# Substitutions in a minibinder against a Negativicutes AAA domain protein

The target was the ATPase dynein-related AAA domain-containing protein from Negativicutes.

Target sequence: MPVTVQRVVETIREVEQGIEKLLLLVGGPGSGKSKVMRELAALQGWEYLDCRELMTEELLELVPKARAQEAPAIAGRVLGAKQAEVILLDGIQVLFAPVMHLEPLDLLRQLSQKFCIIAAWPGEVAGGKLVLAQTGRATPREYPLDRIRTIELD

Starting binder sequence: MNLTPEQQEQWERLQALIQQASSLYELIIYSLENPSDDISGLSKRKFREYIMRLVRRLIQKIRQTRELRRIMGLQ

All structures were modeled, and every effect on binding is a prediction drawn from them, not a measurement.

1. Y50L replaced a tyrosine in the binder's second helix that packed against target R52. The candidate was predicted to bind more weakly than the starting design, which remained the reference. Leucine still touched R52, and binder D37 gained contact with target K33, but binder L27 lost target V99. A broad aromatic ring may suit the arginine side chain better than a smaller, branched group.

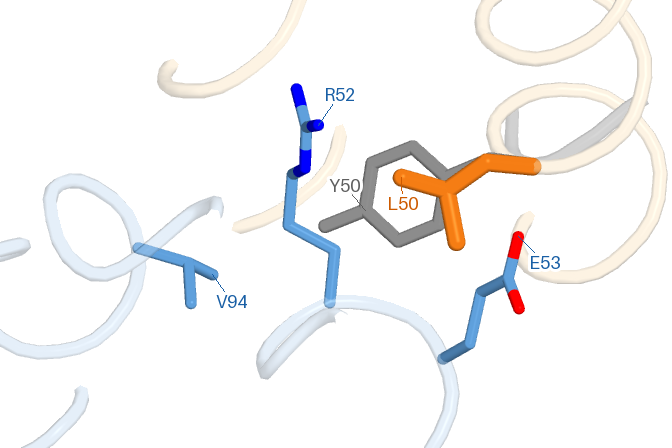
Y50L with target R52, E53 and V94, showing the old side chain in gray, the new one in orange and target residues in blue. The close-ups each come from a single predicted structure, whose polar contacts are dashed; the discussion ignores those that don't recur across predictions.

2. Y30N and R53Y were combined. In the binder's first helix, Y30 had hydrogen-bonded to the backbone of target Q93 and packed against Q93, A97 and P98; in the second, R53 had formed a salt bridge with target E57. Weaker binding was predicted. The binder shifted, with N30 resting on target V94 and Y53 hydrogen-bonding to E57. Either the lost ring at position 30 or the lost charge at 53 could have been responsible.

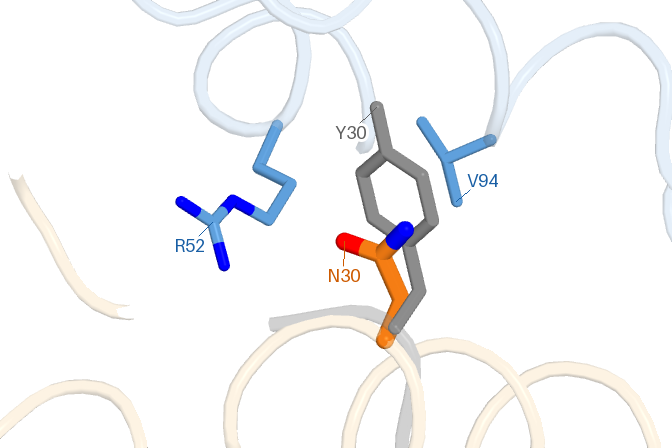
Y30N with target R52 and V94, the previous binder superimposed on the new pose.

3. Q20R and Y50W altered a first-helix glutamine that lay against target E61 and hydrogen-bonded to its backbone, and the tyrosine beside target R52. This pair was predicted to bind more weakly. W50 hydrogen-bonded to the R52 backbone and packed on target R52, M55 and V94, but R20 only grazed E61 and V63. The pose moved, and binder S23, L24 and L27 lost contacts, so the gains at position 50 may have been outweighed along the first helix.

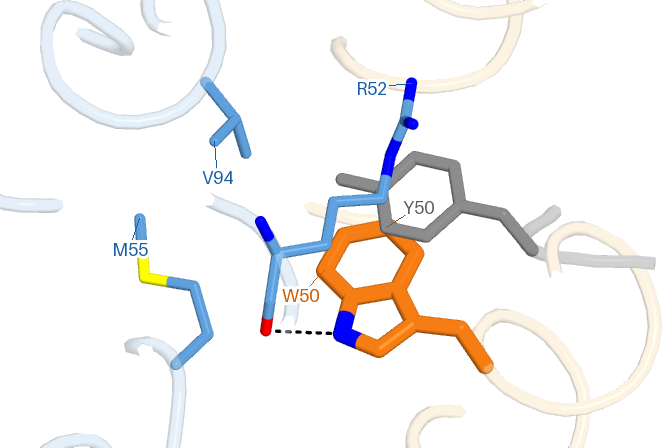
Y50W with target R52, M55 and V94.

4. L24T changed a first-helix leucine that packed against target L60. The candidate was predicted to bind more tightly and became the reference. Threonine scarcely reached L60, but binder L27 and R57 now both packed against it. The smaller side chain probably left room for these neighbors to settle onto the same hydrophobic residue.

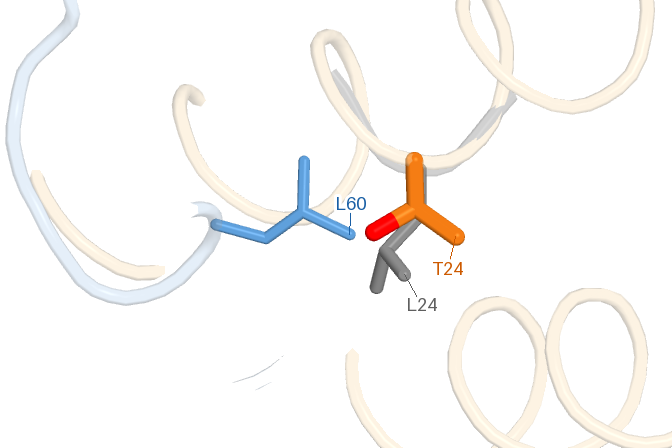
L24T with target L60.

5. R57F and I59G both lay in the second helix. Binder R57 had packed on target L60 and formed a salt bridge with E61, whereas I59 had no lasting target contact. Predicted binding was about the same, and the reference was kept. F57 lay across target E57, L60 and E61, binder R53 regained its bridge to E57, and G59 stayed off the target. Aromatic packing may have balanced the lost charge pair, or glycine, which tends to destabilize helices, may have masked a gain.

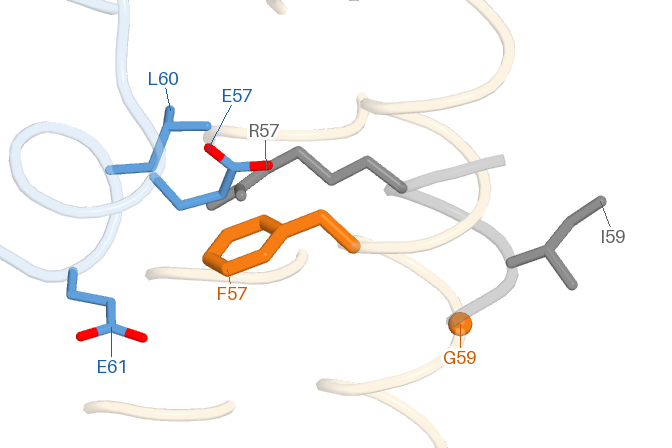
R57F and I59G with target E57, L60 and E61.

6. I39P replaced an isoleucine in the binder's loop that had no steady contact with the target. Predicted binding was essentially unchanged, so the substitution was not carried forward. Proline made no steady contact either, and the loop apparently accommodated its restricted backbone.

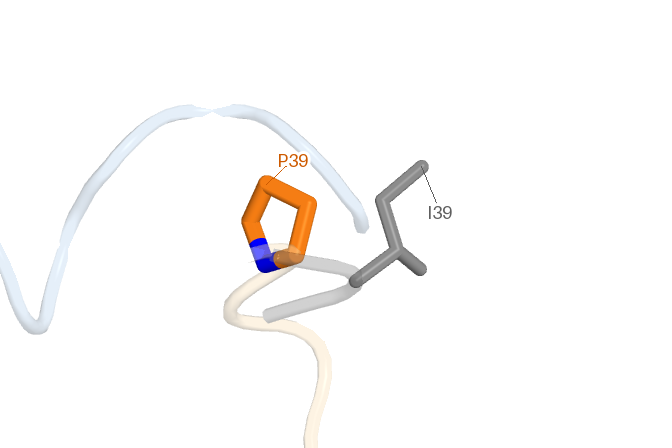
I39P, with no target residue near enough to be drawn.

7. L27V and K61H were tested together. Binder L27, in the first helix, had packed among target T56, L60, V94, V99 and M100, and binder K61, in the second, had formed a salt bridge with target E61. The candidate was predicted to bind far more weakly. V27 kept only M100, and H61 hardly touched E61. Valine was probably too short for this largely hydrophobic patch, and a mostly neutral histidine would be a poor partner for glutamate, but the effects were not separated.

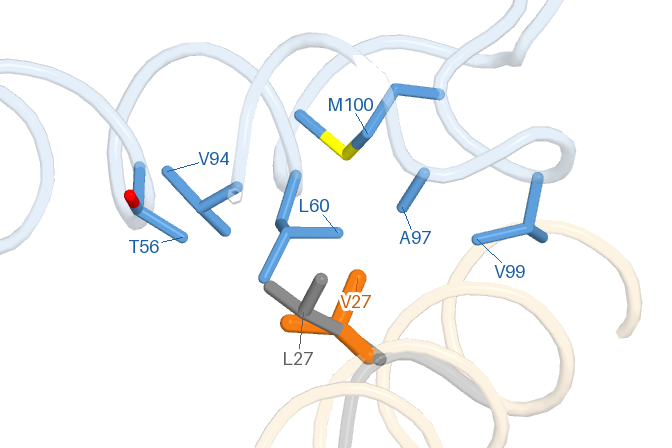
L27V with target T56, L60, V94, A97, V99 and M100.

8. E26Q removed the charge from a first-helix residue that rested against target V99. No appreciable change in binding was predicted, and the reference stood. Glutamine packed on V99 as glutamate had, which suggested that this contact relied on the shape they share and not on charge.

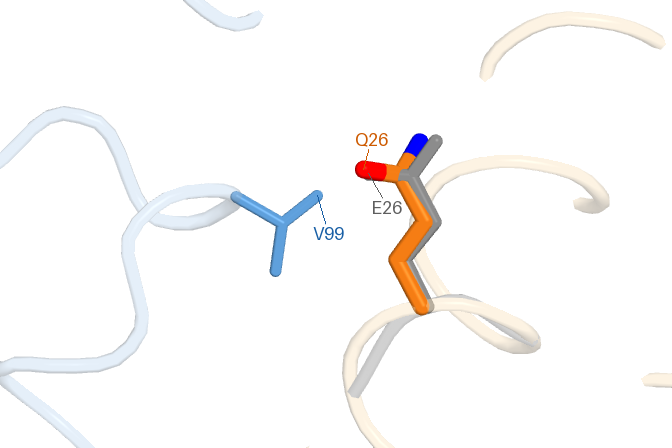
E26Q with target V99.

9. Y30L and R53A replaced the tyrosine that engaged target Q93, A97 and P98, and an arginine that, in this reference, only brushed target R52, E53 and E57. Binding was predicted to be much weaker. In a shifted pose, L30 packed on target V94 without the hydrogen bond to Q93, and A53 had no steady contact. Binder L27 lost target T56 and V94, and binder D37 lost its bridge to K33, suggesting a disturbance well beyond the substituted sites.

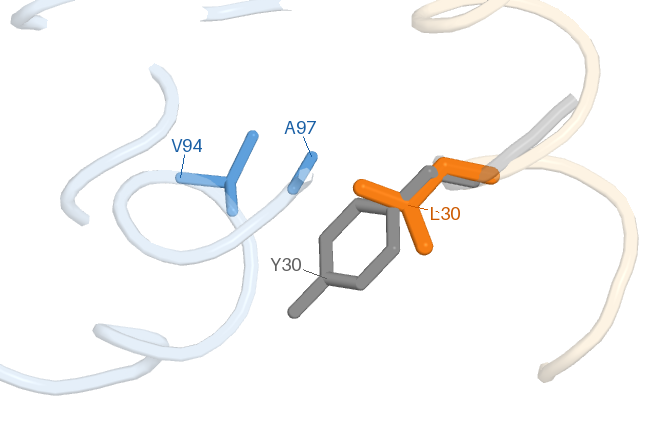
Y30L with target V94 and A97, the previous binder overlaid on the new pose.

10. Y30L was next made alone, at the residue that hydrogen-bonded to the target Q93 backbone and covered Q93, A97 and P98. It was predicted to bind more weakly. Leucine touched target V94 and A97 but offered no hydroxyl and missed P98, which likely explained the loss; binder L27 also gave up target T56, L60 and V94 for M55. The larger decline in candidate 9 implied that R53 mattered despite its light contacts.

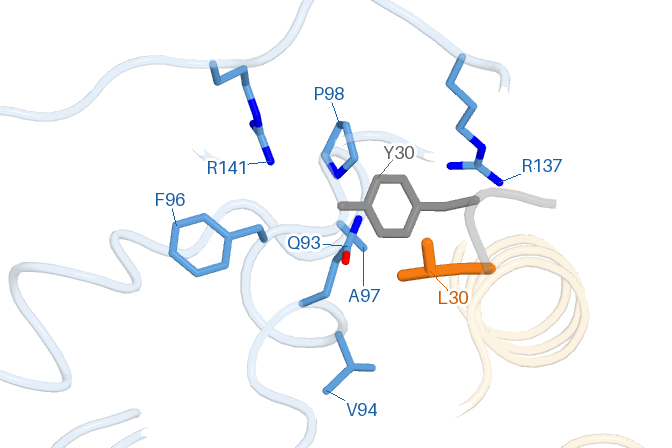
Y30L with target Q93, V94, F96, A97, P98, R137 and R141.

11. F47I and R53L changed second-helix residues at the margin of contact: F47 had grazed target R52, and R53 had grazed target R52, E53 and E57. The prediction was for far weaker binding. Neither new side chain held the target, and the binder moved. Light contacts did not readily explain so large a loss. As in candidate 9, removing a positive charge near target glutamates may have contributed, although F47I could also have done so.

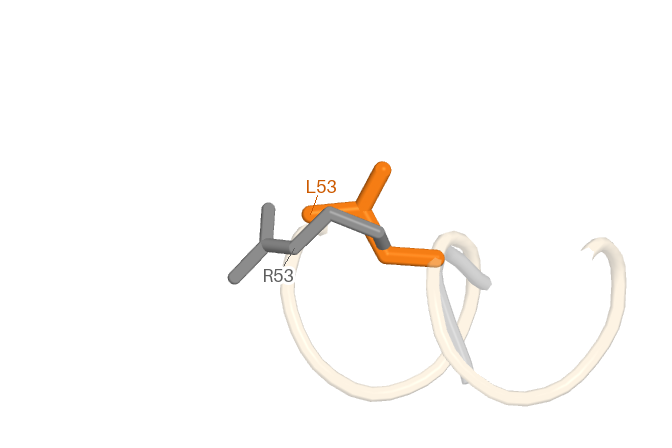
R53L, with the previous binder superimposed on the new pose and no target residue close enough to be drawn.

12. P35V and Y50L replaced a loop proline that lightly touched target Q93 and T135, and the tyrosine against target R52. The candidate was predicted to bind more weakly. V35 made no steady contact, while L50 stayed on R52. The pose shifted, separating binder L27 from target L60 and breaking the bridge from binder D37 to target K33. Y50L alone had been unfavorable in the starting design, so the result did not establish a cost for P35V.

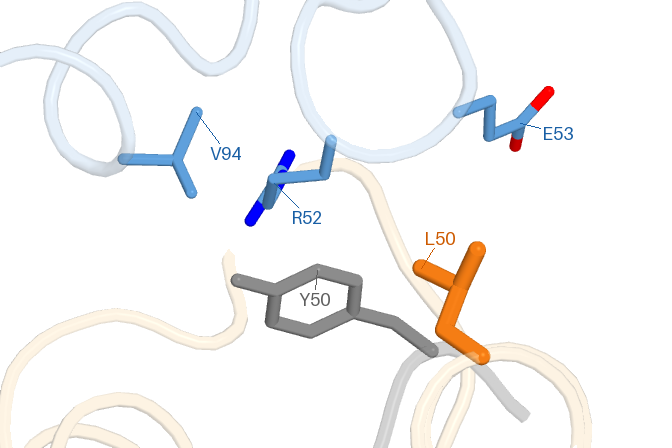
Y50L with target R52, E53 and V94.

13. Q20Y exchanged the glutamine that packed on target E61 and hydrogen-bonded to its backbone. Binding was predicted to weaken. Tyrosine lay against target V63 instead and made no such bond. Arginine had also lost this bond in candidate 3, suggesting that glutamine's reach and amide group suited the site better than a larger side chain.

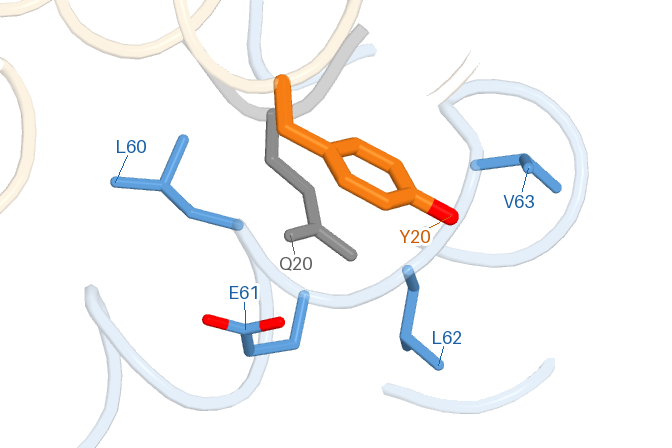
Q20Y with target L60, E61, L62 and V63.

14. D37E lengthened a loop aspartate that had packed and formed a salt bridge with target K33, and whose backbone hydrogen-bonded to that of target G30. Predicted binding stayed about level, and the reference was retained. E37 lost these interactions and merely skimmed target P29 and G30. The contacts did not explain the lack of a penalty; this part of the loop may have contributed little.

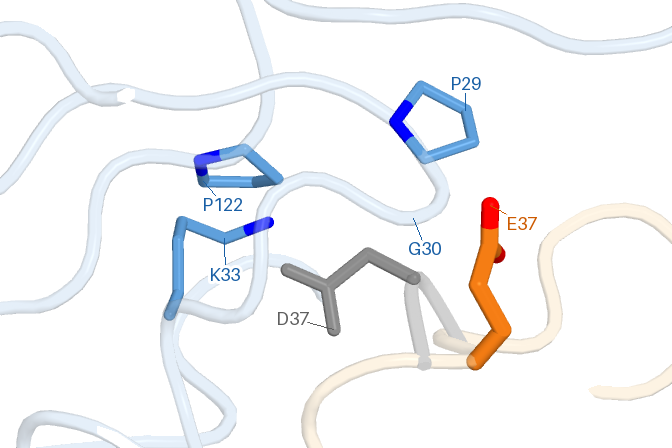
D37E with target P29, G30, K33 and P122.

15. Y50Q and R57D replaced the tyrosine on target R52 and the arginine that packed on target L60 and paired with E61. This candidate was predicted to bind far more weakly. Q50 hydrogen-bonded to target D50, R52 and E53, while D57 placed a negative charge close to target E57. Repulsion and the loss of aromatic packing were both plausible causes, and the new hydrogen bonds evidently did not compensate.

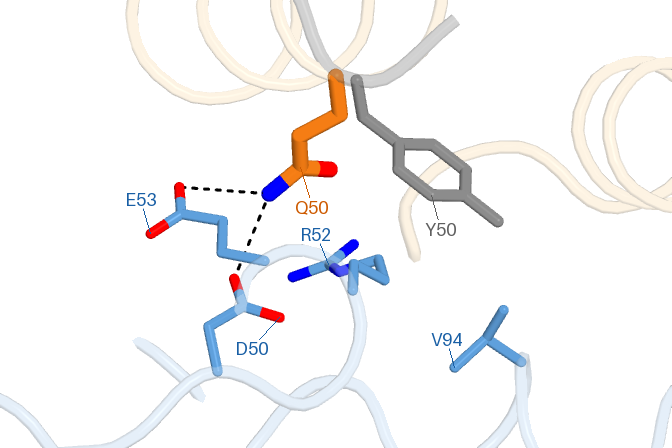
Y50Q with target D50, R52, E53 and V94.

16. L42K and R57F changed a second-helix leucine with no steady target contact and the arginine against target L60 and E61. The candidate was predicted to bind more tightly and became the reference. K42 stayed off the target, while F57 packed across target E57, L60 and E61. Binder F47 gained target R52, N34 hydrogen-bonded to T135, and L27 traded T56 and V94 for M55. R57F had been neutral alongside I59G, so either glycine had hidden a benefit or L42K helped indirectly.

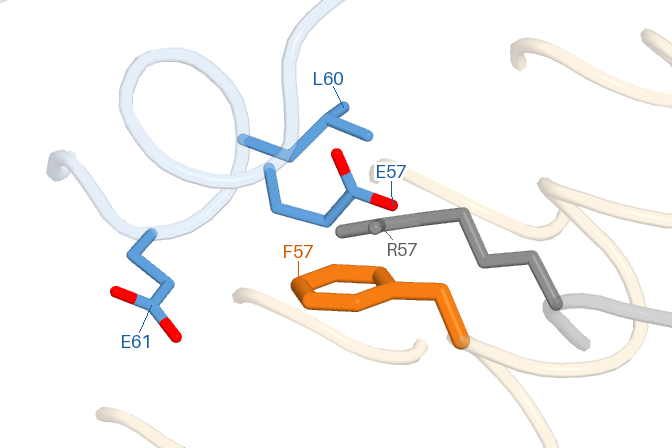
R57F with target E57, L60 and E61.

17. I39P and K42E altered the binder's loop and second helix at positions without steady target contacts. Predicted binding was comparable to that of the reference, which was kept. Neither new residue engaged the target, although binder R53 lost its bridge to target E57. Tolerance of the charge reversal suggested that a positive charge at position 42 had not driven the preceding gain.

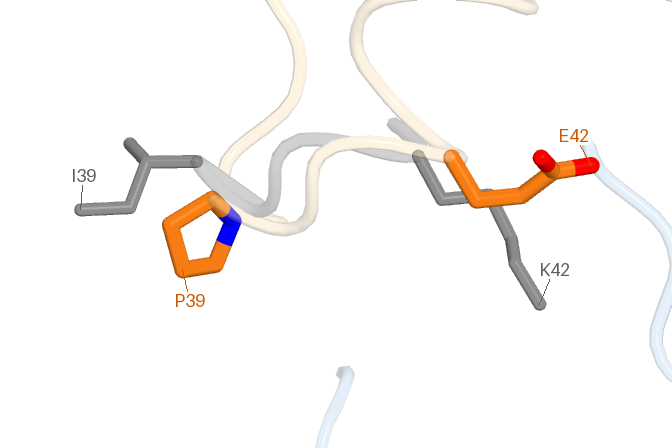
K42E and I39P, with no target residue near enough to be drawn.

18. Y30W and Y50L replaced the tyrosine that hydrogen-bonded to the target Q93 backbone and packed on A97 and P98, and the one that now covered target R52 and M55. Far weaker binding was predicted. W30 packed on target Q93, V94, A97 and P98 but lacked the hydrogen bond, and L50 kept only R52. Salt bridges from binder D38 to target R38 and from binder R53 to target E57 also disappeared. Both substitutions may have contributed, and tryptophan's wider packing did not rescue the pair.

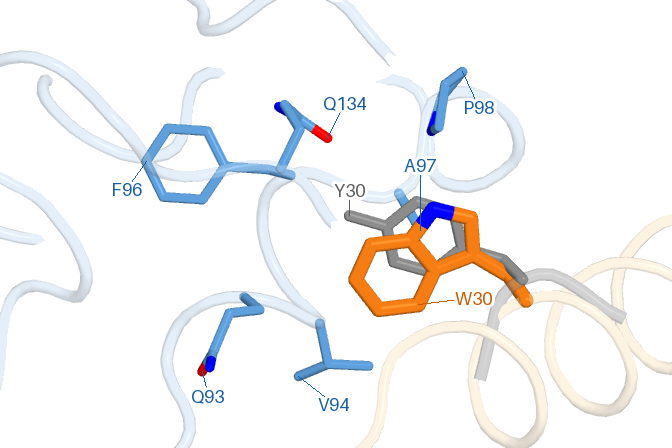
Y30W with target Q93, V94, F96, A97, P98 and Q134.

The best design overall was candidate 16, which carried L24T, L42K and R57F and was predicted to bind far more tightly than the starting design.

Final binder sequence: MNLTPEQQEQWERLQALIQQASSTYELIIYSLENPSDDISGKSKRKFREYIMRLVRFLIQKIRQTRELRRIMGLQ

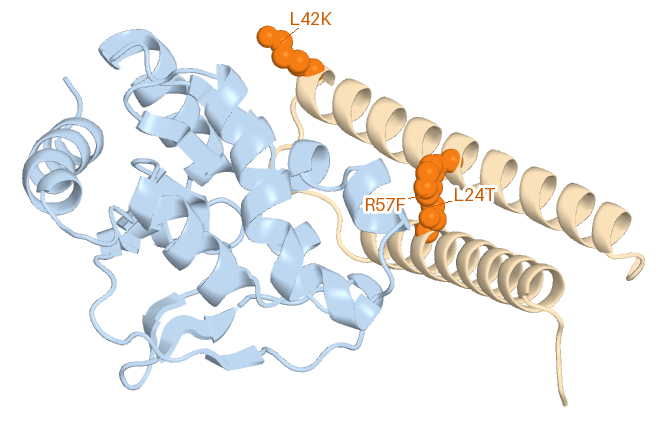
The final complex, with the target in pale blue, the binder in pale orange and side chains that differ from the start as orange spheres.

The predictions favored tyrosine at binder position 30, to hydrogen-bond to the target Q93 backbone and cover A97 and P98, and at position 50, against target R52 and M55. They favored glutamine at 20 for the target E61 backbone, and the smaller threonine over leucine at 24, beside target L60. On evidence from paired substitutions only, they also favored leucine at 27 against target M55 and M100, phenylalanine at 47 on R52, phenylalanine at 57 across E57, L60 and E61, and positive side chains at 53 and 61 facing E57 and E61. Binder positions 26, 37, 39 and 42 tolerated the changes tried. The models argued against replacing either tyrosine, enlarging position 20, shortening position 27, and removing positive charge or adding negative charge opposite target E57 and E61, with the exception of phenylalanine at 57.